# Substitutions in a minibinder against a C-GCAxxG-C-C family protein

Our target was a C-GCAxxG-C-C family protein from Ignavibacterium sp., possibly one domain of it. The site spanned neighbouring helices, a loop and the C-terminal tail.

Target sequence: MKTISERSLELFKSGYYCSESILIAAAEKLGIESELIPRIASGFGSGIAETNGTCGAVPGAVMAIGLLCGRNHSTENIDVNFQLTKDFVENFKTVFKSTQCTALTKCNLSTIEGKKKFKNYNAICVCNDIVEKSGEILDQIFAEYYAE

Starting binder, 94 residues: GLTEAEADVQIDREVAEWREDIAAAEIEAEAEAAAEGLDPEEADRLAPRIYRKKFRRNLKKLFKKVRQLYRDNGLSKAQLKRGLRRLRKKLQQN

Computed backbone of the complex, before any changes:
Amino acid sequence: MKTISERSLELFKSGYYCSESILIAAAEKLGIESELIPRIASGFGSGIAETNGTCGAVPGAVMAIGLLCGRNHSTENIDVNFQLTKDFVENFKTVFKSTQCTALTKCNLSTIEGKKKFKNYNAICVCNDIVEKSGEILDQIFAEYYAE
Amino acid sequence: GLTEAEADVQIDREVAEWREDIAAAEIEAEAEAAAEGLDPEEADRLAPRIYRKKFRRNLKKLFKKVRQLYRDNGLSKAQLKRGLRRLRKKLQQN
Repeated sequence: MKTISERSLELFKSGYYCSESILIAAAEKLGIESELIPRIASGFGSGIAETNGTCGAVPGAVMAIGLLCGRNHSTENIDVNFQLTKDFVENFKTVFKSTQCTALTKCNLSTIEGKKKFKNYNAICVCNDIVEKSGEILDQIFAEYYAE
Repeated sequence: GLTEAEADVQIDREVAEWREDIAAAEIEAEAEAAAEGLDPEEADRLAPRIYRKKFRRNLKKLFKKVRQLYRDNGLSKAQLKRGLRRLRKKLQQN
């Protein structure tokens, strides 16, 4: 079975957003099938629909950790989920220094000029790195807390 | 060796012990942050980071113990998969 890193990158290159790619790869690793995947992740693409929000890889990974150990009832303990989520975000920031799409891509996607700049492939190499590394962090988390 | 049902009872004991360990780890992290920080504001920022490391270590140890429990008692891969699923569920119950 492919790693989350390898599969996420493959899906991203095929046209899925970072958030979608990571969520699909994680779901496949867990053997989870749902009509809601990846559609619940779509709006996080391109820095939350080109609003210069958080990089889609972050909410994609957060949702992936939710598949692993999220809760369905407000009375369930959330400590494991929160600690693993904090681990992801901390590792992501250590590598990339920011979670903000604009800081990562150097493109203001809320403008016509910024979107044109993004299409000129240099930003794609950064996004490939982000997807690949985000998947690697998730692979480490899953290896520690899920057996197959 | 233990049966799957007996292993599940042992998982309950391991979870209870783990909960005590992470409560102790929180206290330890606060003490360590106070000893390492230059002032109270720095200590307040450090304590959660130290606690997070201790939490991760203890959680990893819990999963390792359960895997070892199943291995030591000759339980199958299928039984281990079910046991780990139950472990994850038990971690959410309290």

Both structures and outcomes came from a prediction model, so real binding may differ. The starting binder could not be placed reliably on the target. We compare each design with the parent sequence, meaning the best one up to that point.

## 1. Positions 60 and 92

We began with K60->R and Q92->R, and the design ranked better. A credible complex appeared: R60, on binder helix 2, formed a salt bridge with target E144. On helix 3, R92 paired with target E76, lay against R71 and hydrogen-bonded to N77 backbone to backbone. Either arginine could have been responsible, and both were carried forward.

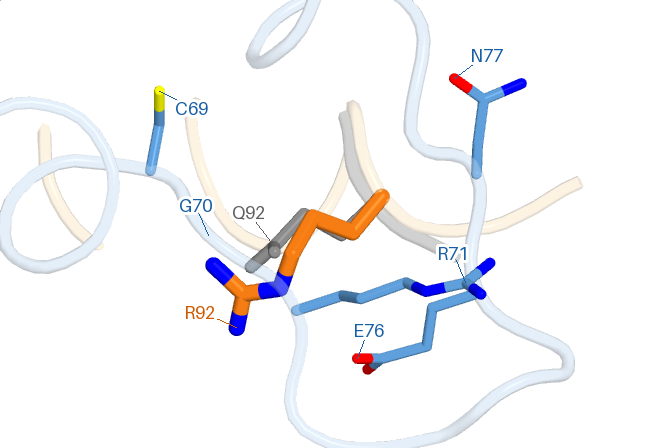
Q92->R near target R71, E76 and N77, with the old side chain gray, the new one orange and target residues blue. These views use one predicted model apiece and draw its polar contacts as dashes; the description keeps to bonds found in a majority of the models.

## 2. Positions 59 and 88

L59->H with R88->Q gave a far poorer predicted binder. In the parent, L59 on helix 2 rested against target V80 and Y145, while R88 on helix 3 hydrogen-bonded to the backbone of target L68 and Y145. Now no dependable pose remained. Polar histidine may have suited that hydrophobic patch badly, though glutamine could share the blame.

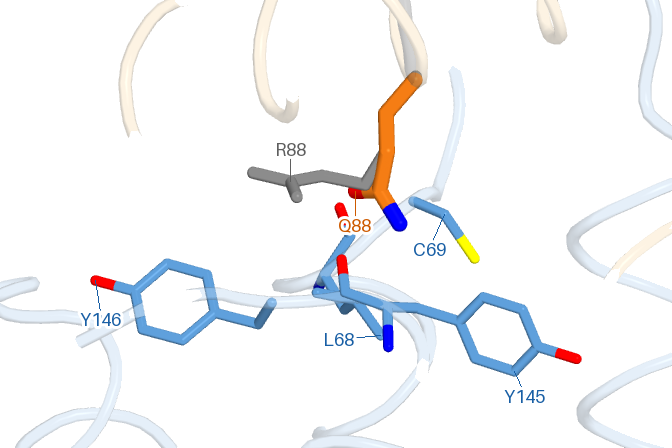
R88->Q, laid onto the earlier design's pose, near target L68, C69 and Y145.

## 3. Position 56

For R56->E, the predicted effect was negative. This helix 2 arginine had formed salt bridges with target D87 and E90, and without it the placement became uncertain. Putting a carboxylate opposite those acids probably turned attraction into repulsion.

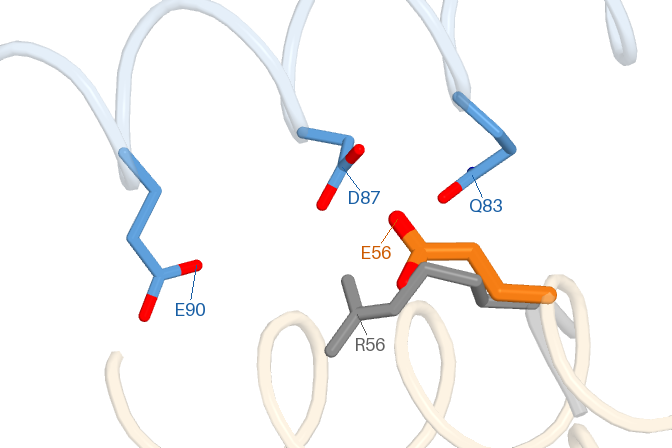
R56->E beside target Q83, D87 and E90.

## 4. Positions 52 and 92

With R52->K and R92->A, the design ranked far worse. R52, on helix 2, had paired with target E90, and R92 with target E76; the model now found no convincing arrangement. Lysine kept its charge while alanine could not, so I suspect position 92, but neither was tested alone.

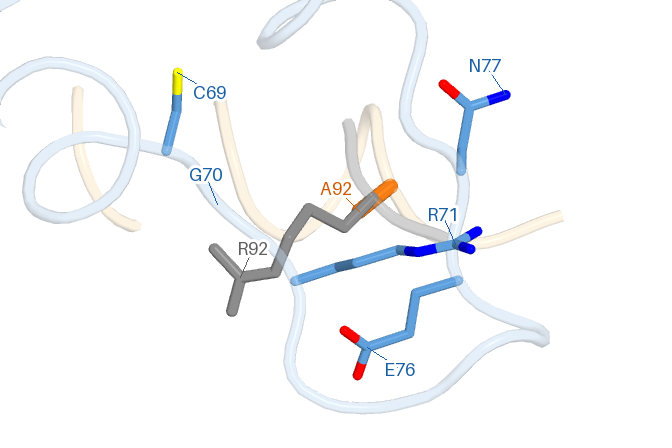
R92->A near target R71, E76 and N77.

## 5. Positions 88 and 94

R88->V plus N94->S was inferior by the score. Valine touched target C69 but could not replace arginine's hydrogen bonds to the L68 and Y145 backbone. At the binder's end, serine only grazed target T75 and N77, losing asparagine's bond to the T75 backbone. Both side chains may have been too short.

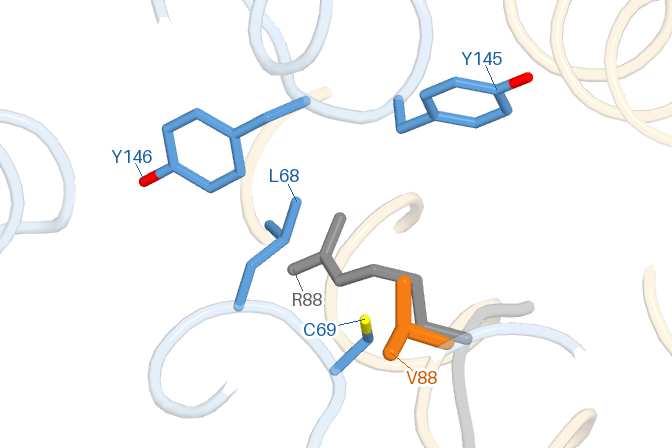
R88->V among target L68, C69 and Y145.

## 6. Positions 77 and 81

K77->R and K81->R, both on helix 3, made a better predicted binder. Position 77, previously without a steady partner, now brushed target E148. K81 had hydrogen-bonded to target Y146; R81 lay along Y146 and A147 and bonded to the backbone of A147 and E148. Arginine's longer reach and extra donors plausibly suited this acidic tail. This became the parent sequence.

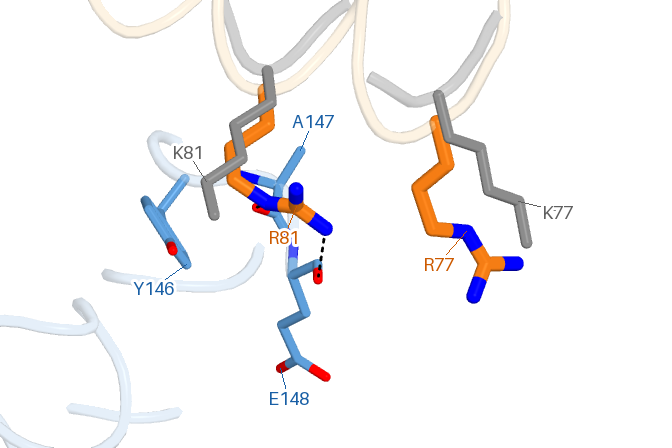
K81->R and K77->R alongside target Y146, A147 and E148.

## 7. Position 60

R60->A had a strongly negative predicted effect. Arginine had leaned on target E144, whereas alanine scarcely reached E144 or Y145. Elsewhere, binder R49 replaced R56 as the salt-bridge partner of target E90, and binder R81 slipped off Y146 and A147. The long, basic side chain apparently helped hold the whole interface in register.

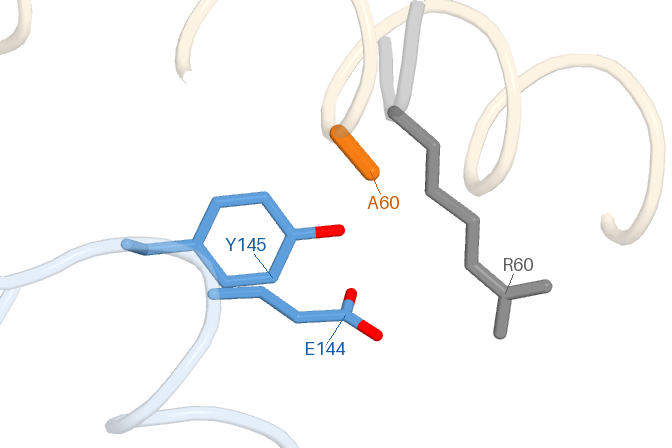
R60->A opposite target E144 and Y145.

## 8. Position 52

R52->N was superior by the score. Arginine had paired with target E90, but also sat against the like charge of K86. Neutral asparagine instead nestled against target Q83 and hydrogen-bonded to it. Binder R56 also bonded to Q83, while losing its salt bridge to D87. Relieving the repulsion may have outweighed the lost pairings, and N52 stayed.

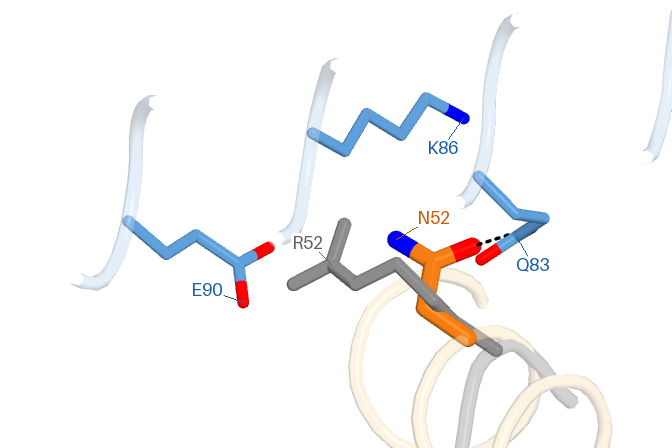
R52->N near target Q83, K86 and E90.

## 9. Positions 59 and 63

The combination of L59->I and F63->L ranked far worse. Isoleucine lost leucine's contact with target V80 and hardly met Y145. Further along helix 2, L63 touched target E144 and Y145, but the aromatic ring that had faced Y145 was gone. Both substitutions preserved hydrophobicity, which suggested that shape mattered here.

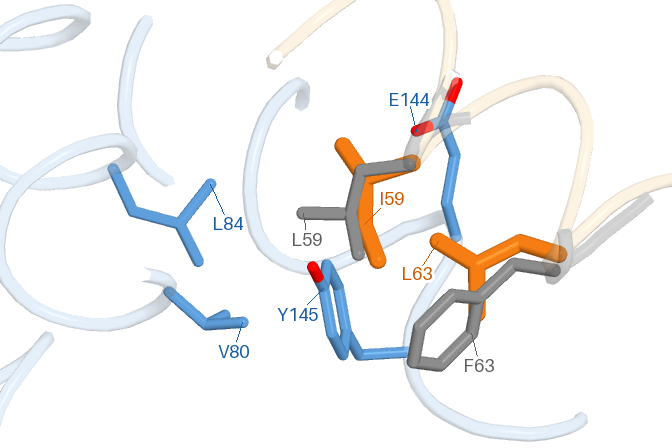
F63->L and L59->I around target V80, E144 and Y145.

## 10. Positions 56 and 81

R56->H with R81->E was much inferior by the score. Histidine hydrogen-bonded to target D87, but gave up arginine's bonds to Q83 and its salt bridge with E90. Unlike R81, E81 made no lasting contact with target E148. Each substitution removed positive charge facing an acidic region, a likely cost in both places.

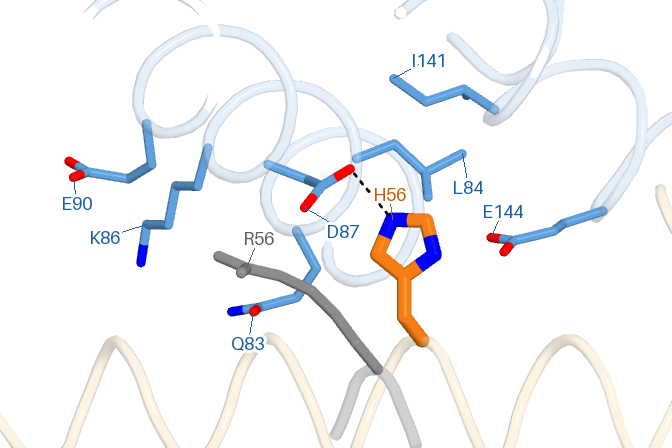
R56->H facing target Q83, K86, D87 and E90.

## 11. Positions 20, 48 and 88

Together, E20->R, P48->E and R88->F had a positive predicted effect. Position 20, on helix 1, had no steady target contact either way. On helix 2, E48 gained a salt bridge with target K86 where proline had offered nothing. F88 traded arginine's backbone hydrogen bonds for a seat among target L68, C69, V80 and Y145, a largely nonpolar group suited to a ring. The credit could not be divided, and all three entered the parent sequence.

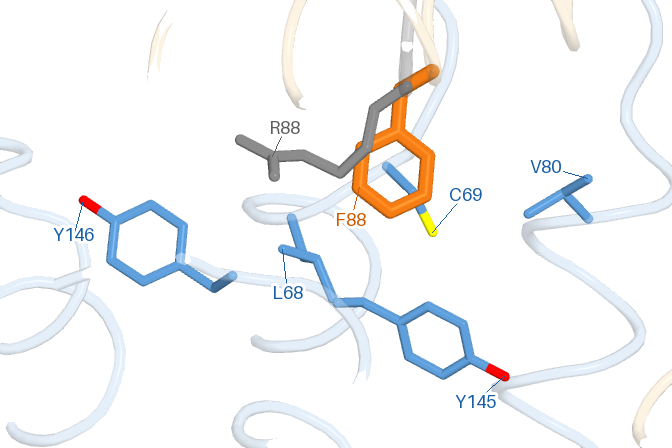
R88->F among target L68, C69, V80 and Y145.

## 12. Positions 48 and 56

E48->I and R56->G produced a much poorer predicted binder. Isoleucine lost the salt bridge to target K86. Glycine lost the one to E90 and only skimmed target Q83 and Y145, while binder N52 let go of Q83. Beyond removing charges, this may have loosened helix 2, since glycine favors helices poorly.

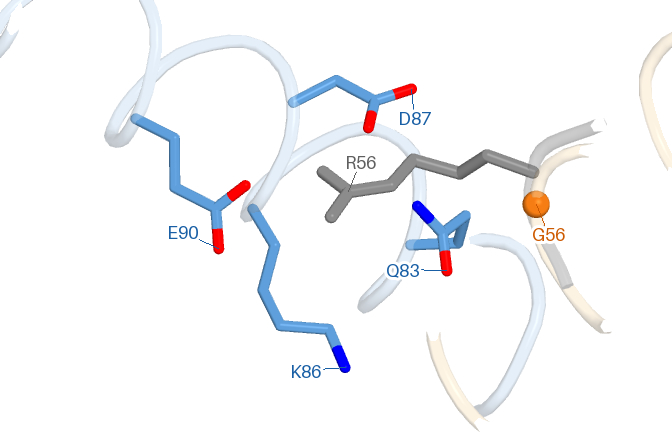
R56->G near target Q83, D87 and E90.

## 13. Positions 63 and 94

After F63->K and N94->Q, the design ranked far worse. Lysine still touched target Y145 and added hydrogen bonds to the A143 and A147 backbone, but glutamine lost asparagine's bond to target N77. Binder L59 also left target V80. The new polar contacts seemingly could not make up for these losses and the missing ring.

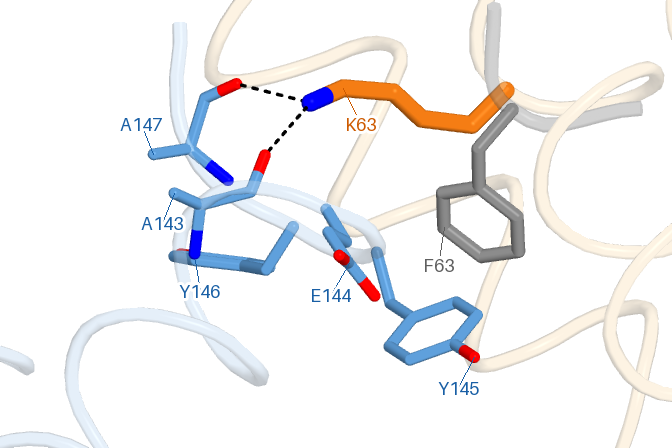
F63->K beside target A143, Y145 and A147.

## 14. Positions 51, 67 and 84

The predicted effect of Y51->L, R67->H and L84->I was negative. Binder position 51 lost a faint contact with target Q83. R67, also on helix 2, had hydrogen-bonded to the backbone of target A143, E144 and Y146; the shorter histidine reached only Y146. Binder I84, on helix 3, still met Y146. The thinner bonding may have mattered, but binder E48 also lost target K86.

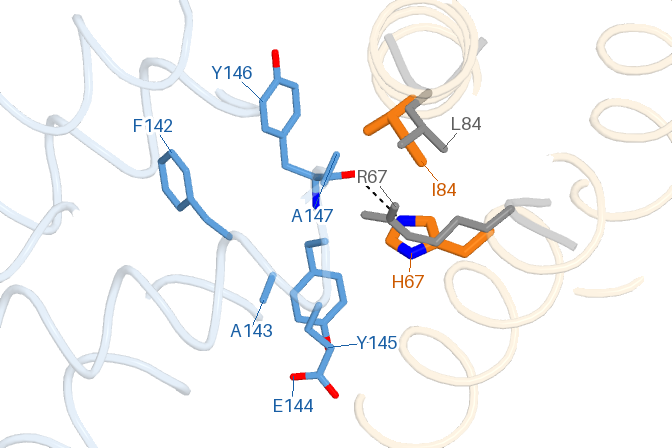
R67->H and L84->I near target A143, E144 and Y146.

## 15. Position 59

L59->F was far inferior by the score. Phenylalanine kept leucine's contacts with target V80 and Y145 and added target L84. Elsewhere, binder R56 left target Q83 and binder R92 lost a bond to the G70 backbone. The local contacts did not explain so large a drop; perhaps the bulkier ring shifted the fit.

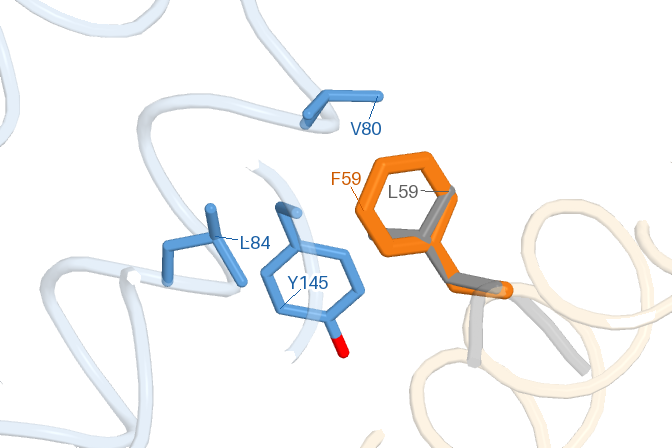
L59->F against target V80, L84 and Y145.

## What the predictions favored

Design 11 was the best overall, ranking far better than the start, with a confidently modelled interface.

Final sequence: GLTEAEADVQIDREVAEWRRDIAAAEIEAEAEAAAEGLDPEEADRLAERIYNKKFRRNLRKLFKKVRQLYRDNGLSRAQLRRGLRRLFKKLRQN

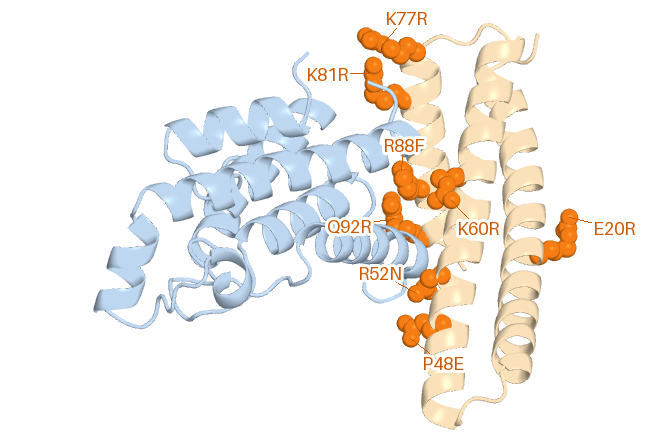
The final complex, with the target pale blue, the binder pale orange and side chains that differ from the start as orange spheres.

The predictions favored a hydrophobic centre, with binder F55, L59, F63, F88 and L91 covering the patch around target V80 and Y145. Leucine suited position 59, and position 88 accommodated a ring.

Around that centre, they favored binder arginines: R56 at target D87 and E90, R60 at E144, R92 at E76, and R67 and R81 along the backbone near the target's C-terminus. Near target Q83 and K86, the preferred binder residues were neutral N52 and acidic E48.

They disfavored acidic or shorter side chains at 56, alanine at 60, and extra bulk at 59. Designs replacing F63 or R92, or placing an acid at 81, also fared badly, though always with a second substitution present.